# A nanobody against a bacterial DUF2283 domain-containing protein

The starting design was a 126-residue nanobody, modelled with its CDR2 and CDR3 loops lying across the strands of a bacterial DUF2283 domain-containing protein.

Target sequence: MAEKLIFKYDREADILHIDKCLPYAEQESEEMGDDVVARLNPHTNEIENLEVLFFSARLLRNELLELPVIAEFQFAGRQVSGLAGH

Starting binder: QVQLVESGGGLVQAGGSLRLSCAVSGRTSSTYAVGWFRQAPGKEREFVATIYWKGSKALYADSVKGRFTISRDTAKNMVFLQMNSLKIEDTALYYCAVAEAGSYGYYSRPEYYNYWGQGTQVTVSS

With each chain numbered sequentially, rather than by an antibody scheme, CDR3 residues 105 to 108 ran along target Lys8 to Glu12, making backbone hydrogen bonds. CDR2 covered target Ile15, Val37 and Leu53 and reached the acidic Glu31 and Asp35. Binder Tyr32, Tyr52 and Tyr107 all hydrogen-bonded to target Glu51. Every structure and reported effect comes from computational prediction, not measurement.

## 1. Tyr106His, Tyr107Gly, Tyr112Arg

With Tyr106His, Tyr107Gly and Tyr112Arg on the binder, predicted affinity fell far below the start, and no reliable pose emerged. Binder Tyr106 had rested on target Lys8, Tyr9 and Asp10, and Tyr107 on Ile15, His17 and Glu51, while Tyr112 only grazed Arg39. Shrinking two neighbouring rings plausibly cost too much packing.

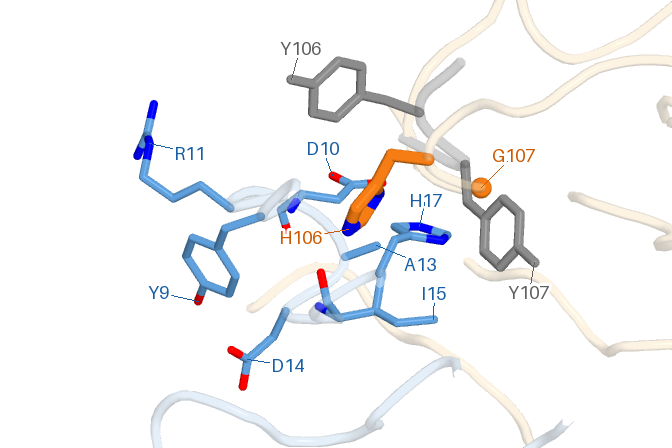
Tyr107Gly and Tyr106His overlaid on the earlier pose, with old side chains gray, new ones orange, and target residues including Asp10, Ile15 and His17 blue. The close-ups each come from a single predicted structure, whose polar contacts are dashed; the text follows the consensus of the predictions, so the two can differ.

## 2. Tyr52Trp, Ser56Thr, Lys57Leu, Tyr106Leu

Due to Tyr52Trp, Ser56Thr, Lys57Leu and Tyr106Leu, the modelled interaction was severely undermined, leaving the binder's placement uncertain. Leucine could not reproduce binder Lys57's salt bridge to target Asp35, and tryptophan lacked the hydroxyl that Tyr52 offered target Glu51. Either loss may have mattered.

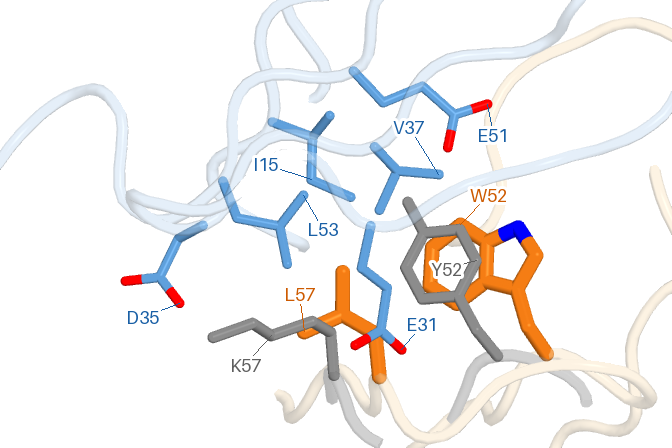
Tyr52Trp and Lys57Leu near target Glu31, Asp35, Val37 and Glu51.

## 3. Tyr32Glu, Tyr106Arg, Ser108Gly

Here Tyr32Glu, Tyr106Arg and Ser108Gly sharply lowered predicted binding, with no dependable pose. Glutamate at binder position 32 would have faced the like-charged target Glu51, and glycine removed Ser108's side-chain hydrogen bond to target Asp10.

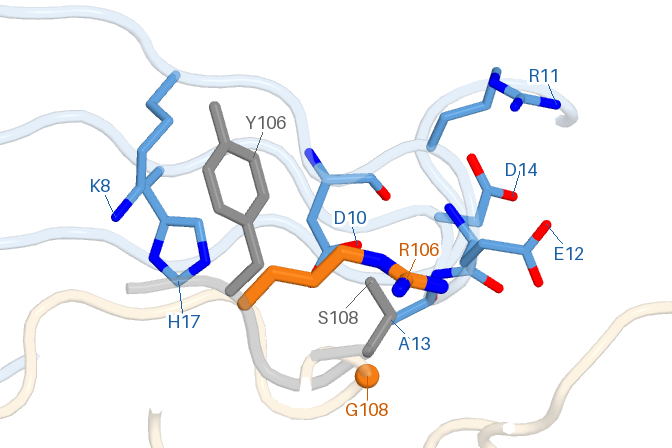
Tyr106Arg and Ser108Gly overlaid on the earlier pose beside target Lys8, Asp10 and Glu12.

## 4. Ala101Val, Ser103Arg, Gly105Thr, Tyr112Arg

The variant carrying Ala101Val, Ser103Arg, Gly105Thr and Tyr112Arg had much lower predicted affinity and could not be placed with confidence. Binder Ala101 and Gly105 had made backbone hydrogen bonds to target Arg39 and Lys8, respectively. Branched side chains may have distorted this stretch of CDR3.

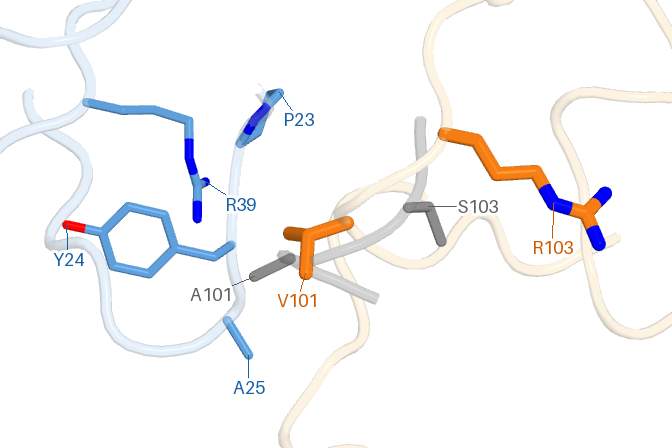
Ala101Val and Ser103Arg near target Pro23, Ala25 and Arg39.

## 5. Leu59Phe

Due to Leu59Phe, the predicted interaction was reinforced. Binder Leu59 in CDR2 had packed against target Ile15 and Leu53; phenylalanine kept both and reached Ala13. The larger ring apparently covered this hydrophobic patch more fully, and the variant became the running best.

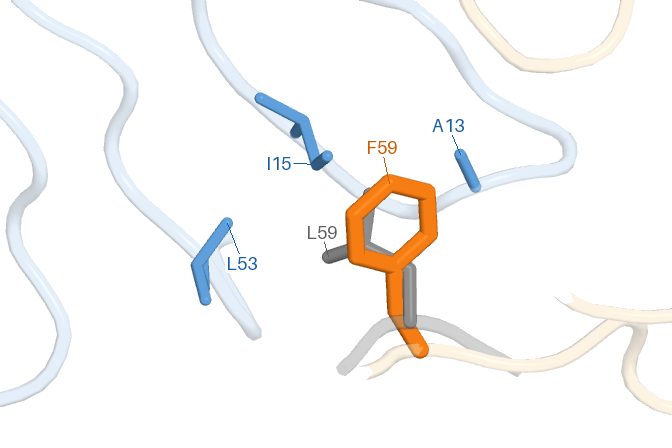
Leu59Phe with target Ala13, Ile15 and Leu53.

## 6. Tyr106Phe, Tyr107Leu, Arg109Ser

Here Tyr106Phe, Tyr107Leu and Arg109Ser lowered predicted binding steeply, and the pose became unreliable. Both binder tyrosines lost their hydroxyls, including the one bonded to target Glu51, while Arg109 had made no lasting target contact. The step did not separate these effects.

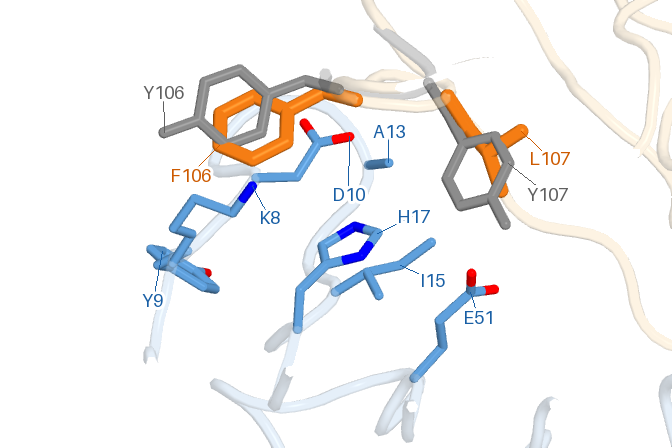
Tyr107Leu and Tyr106Phe near target Lys8, Asp10, Ile15 and Glu51.

## 7. Tyr104Pro

With Tyr104Pro on the binder, predicted affinity decreased relative to the running best. The tyrosine had lain against target Leu22 and Pro23, whereas proline held no stable contact. Binder Gly105 also lost its backbone hydrogen bond to target Lys8, suggesting that proline reshaped the loop.

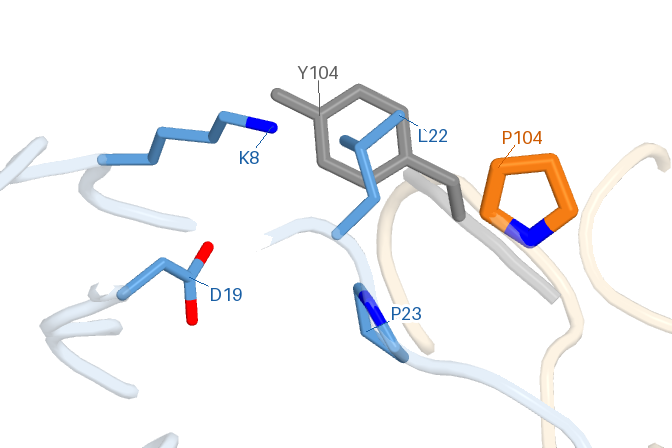
Tyr104Pro near target Lys8, Leu22 and Pro23.

## 8. Tyr104Ile, Tyr107Trp, Ser108Lys, Tyr112Glu

Due to Tyr104Ile, Tyr107Trp, Ser108Lys and Tyr112Glu, the computed interaction was badly undermined, with no credible pose. Binder positions 107 and 108 had both held target Asp10 through their backbones, and bulkier side chains may have crowded that close approach.

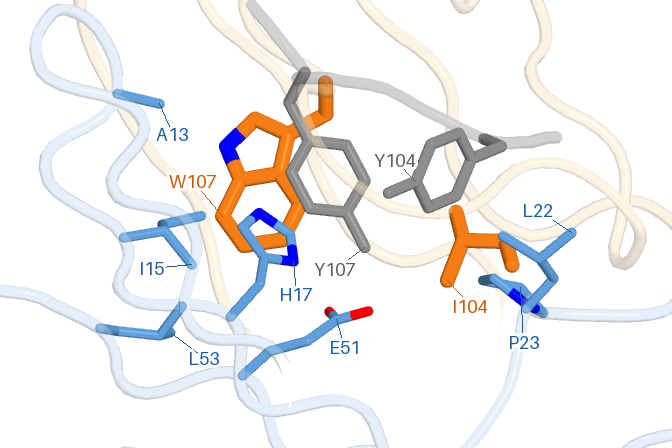
Tyr107Trp and Tyr104Ile overlaid on the earlier pose near target Ile15, His17, Leu22 and Pro23.

## 9. Tyr32His, Ser56Gln, Lys57Gly, Tyr106Trp

Here Tyr32His, Ser56Gln, Lys57Gly and Tyr106Trp greatly lowered predicted binding and left the arrangement unresolved. Glycine removed binder Lys57's charge pairing with target Asp35 and its packing on Glu31 and Leu53. The shorter histidine may also have failed to reach target Glu51.

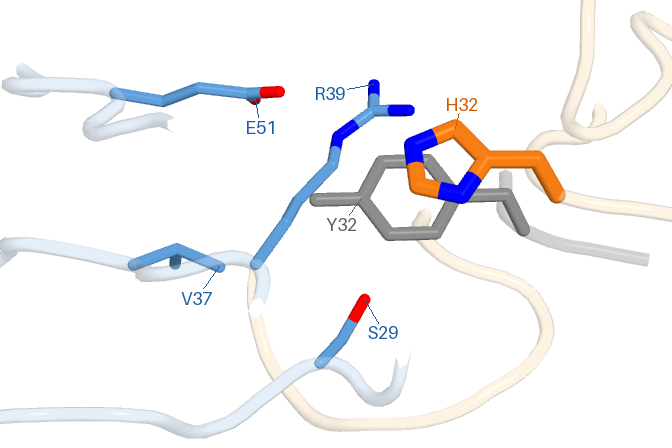
Tyr32His near target Ser29, Arg39 and Glu51.

## 10. Gly55Arg, Ser56Leu, Ala101Ser, Gly105Leu

For the variant with Gly55Arg, Ser56Leu, Ala101Ser and Gly105Leu, predicted affinity dropped far below the running best, without a trustworthy pose. Leucine could not replace binder Ser56's side-chain hydrogen bond to target Glu31, and losing two glycines may have strained the loops.

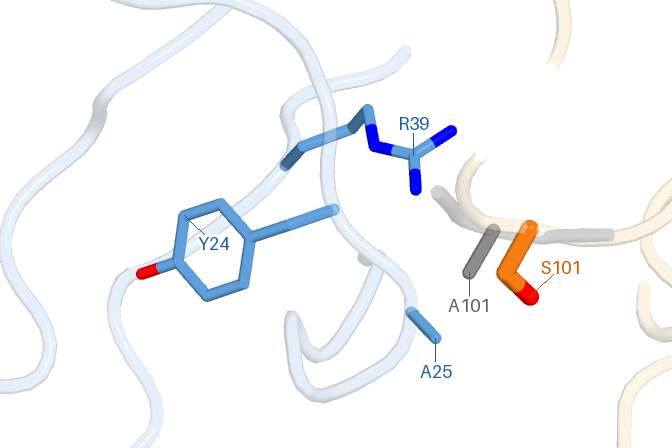
Ala101Ser beside target Tyr24, Ala25 and Arg39.

## 11. Lys57Tyr, Ala101Met, Ser103Lys, Ser108Asn

Due to Lys57Tyr, Ala101Met, Ser103Lys and Ser108Asn, the predicted interaction was heavily undermined. Binder Tyr57 and Met101 touched more of the target, but the salt bridge to Asp35 and their backbone hydrogen bonds to Glu31 and Arg39 disappeared. Binder Asn108 lost both hydrogen bonds to target Asp10, and framework Phe47 left target Glu12 and Ala13. The added contacts apparently could not replace these anchors.

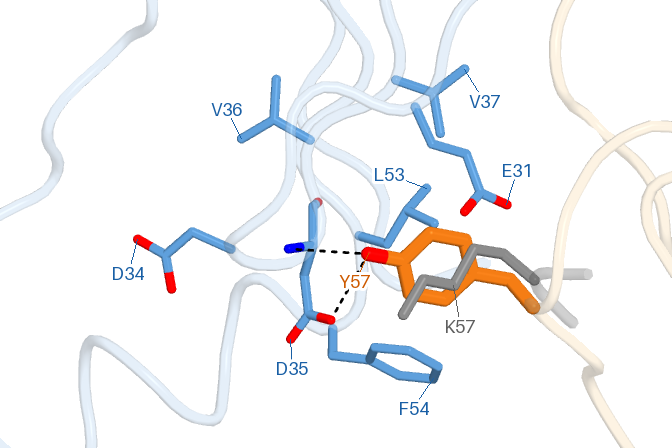
Lys57Tyr among target Glu31, Asp35, Val37, Leu53 and Phe54.

## 12. Ala99Lys, Ala101Arg, Tyr104Pro, Tyr106Phe

Here Ala99Lys, Ala101Arg, Tyr104Pro and Tyr106Phe raised predicted binding, and all four were carried forward. Binder Arg101 added a hydrogen bond to the backbone of target Ala25, and Phe106 extended its packing to target His17. Binder Lys99 stayed clear of the target. Pro104 again came with loss of the bond to target Lys8, so the other substitutions probably outweighed its cost.

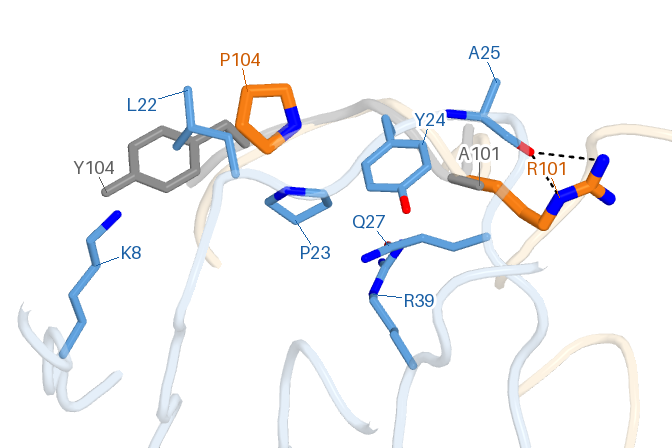
Ala101Arg and Tyr104Pro near target Pro23, Ala25, Gln27 and Arg39.

## 13. Lys57Ser, Phe59Leu, Phe106Asp, Tyr107Leu

With Lys57Ser, Phe59Leu, Phe106Asp and Tyr107Leu on the binder, predicted affinity decreased drastically, and no firm pose remained. Aspartate replaced a well-packed ring with a negative charge beside target Asp10, while serine gave up the salt bridge to target Asp35. Both were plausible liabilities.

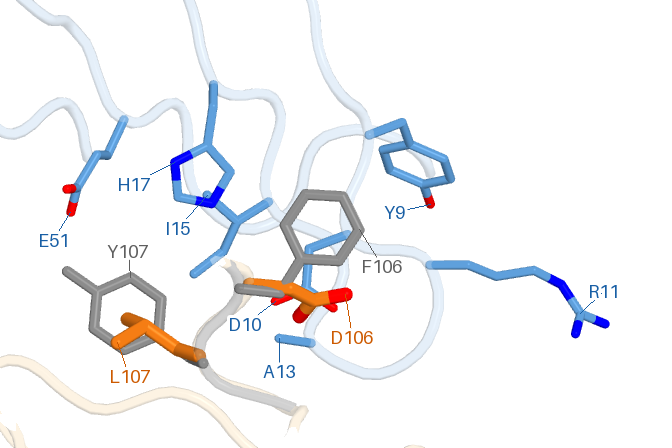
Tyr107Leu and Phe106Asp overlaid on the earlier pose near target Asp10, Ile15 and His17.

## 14. Tyr32Trp, Phe59Trp, Arg101Ala, Tyr107Phe

Due to Tyr32Trp, Phe59Trp, Arg101Ala and Tyr107Phe, the modelled interaction was strongly undermined. Binder Trp32 and Trp59 newly reached target Glu28 and Phe54, respectively. However, binder Ala101 lost the hydrogen bond to target Ala25, Phe107 lost the one to Glu51, and Tyr52 shifted off Leu53. These modest changes did not clearly explain so large a drop.

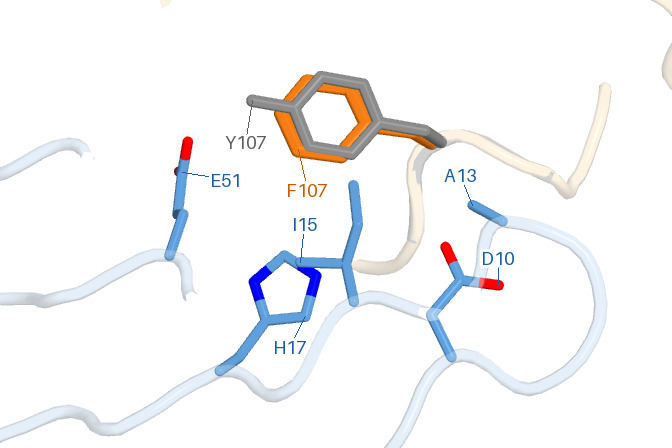
Tyr107Phe with target Asp10, Ile15, His17 and Glu51.

## 15. Phe59Leu

Here Phe59Leu lowered predicted binding. Binder Leu59 kept target Ile15 and Leu53 but lost Ala13, mirroring step 5. Binder Lys57 gained packing against target Asp35, evidently too little to compensate.

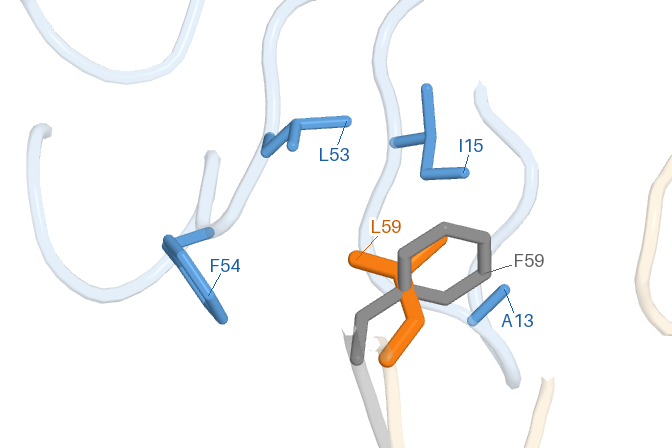
Phe59Leu near target Ala13, Ile15, Leu53 and Phe54.

## 16. Thr31Val, Phe59Leu, Tyr107Leu

The variant with Thr31Val, Phe59Leu and Tyr107Leu showed increased predicted affinity and became the running best. Binder Leu107 kept the backbone bond to target Asp10 and packing on Ile15, but gave up His17 and Glu51. Binder Leu59 now reached target Ala13 and Phe54 as well as Ile15 and Leu53, perhaps because its smaller neighbour let the interface settle differently.

Binder Arg101 exchanged its backbone bond with target Arg39 for a hydrogen bond to the backbone of Gln27. Binder Val31 made no lasting contact. Since Phe59Leu alone had been unfavorable, the gain apparently depended on the accompanying substitutions.

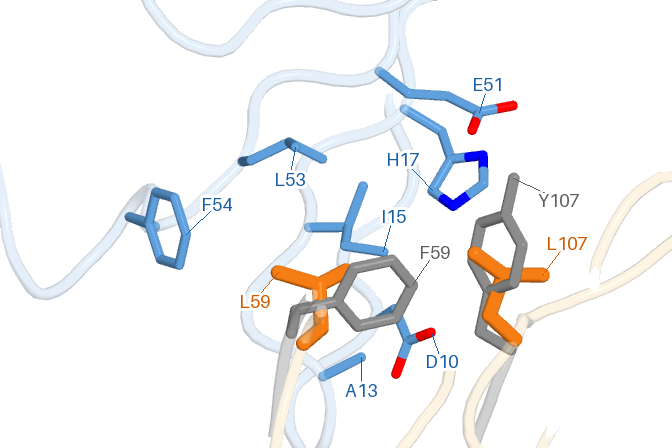
Phe59Leu and Tyr107Leu among target Ala13, Ile15, Leu53 and Phe54.

## 17. Phe106His

Due to Phe106His, the predicted interaction was severely undermined, and the pose was no longer reliable. Binder Phe106 had packed against target Lys8, Tyr9, Asp10 and His17. A smaller, more polar ring apparently could not fill that role, so phenylalanine stayed.

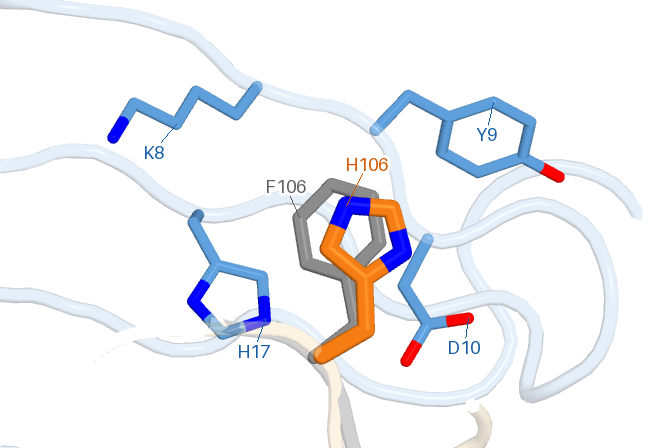
Phe106His overlaid on the earlier pose beside target Lys8, Tyr9, Asp10 and His17.

## The final design

The best design overall came from step 16 and was predicted to bind far better than the start, with a confidently modelled interface. It carried Thr31Val, Ala99Lys, Ala101Arg, Tyr104Pro, Tyr106Phe and Tyr107Leu.

Final binder: QVQLVESGGGLVQAGGSLRLSCAVSGRTSSVYAVGWFRQAPGKEREFVATIYWKGSKALYADSVKGRFTISRDTAKNMVFLQMNSLKIEDTALYYCAVKERGSPGFLSRPEYYNYWGQGTQVTVSS

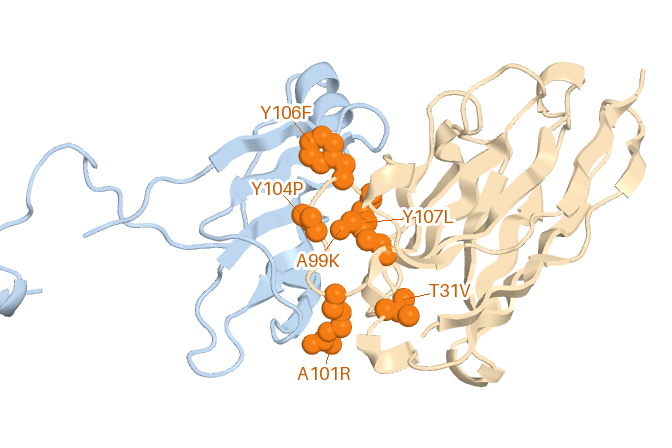
The final complex, with the target pale blue, the binder pale orange and side chains that differ from the start as orange spheres.

## What the predictions favor

The predictions favored a CDR3 held against target Asp10 by the backbones of binder residues 107 and 108 and the Ser108 hydroxyl. Binder position 106 suited phenylalanine or tyrosine, and histidine there was enough to lose the pose. The hydrophobic patch around target Ile15 and Leu53 accepted Phe59 with Tyr107, or paired leucines in the final background, so these binder positions are best varied together.

Around this core, the favored design kept binder Tyr32 and Tyr52 bonded to target Glu51, Lys54 paired with Glu28, Lys57 paired with Asp35, and Arg101 reaching the backbone of Ala25 and Gln27. Negative charge beside target Asp10 or Glu51, loss of binder Lys57, and extra bulk at binder positions 105 or 108 appeared only in much poorer predictions. They are reasonable things to avoid, although none was tested alone.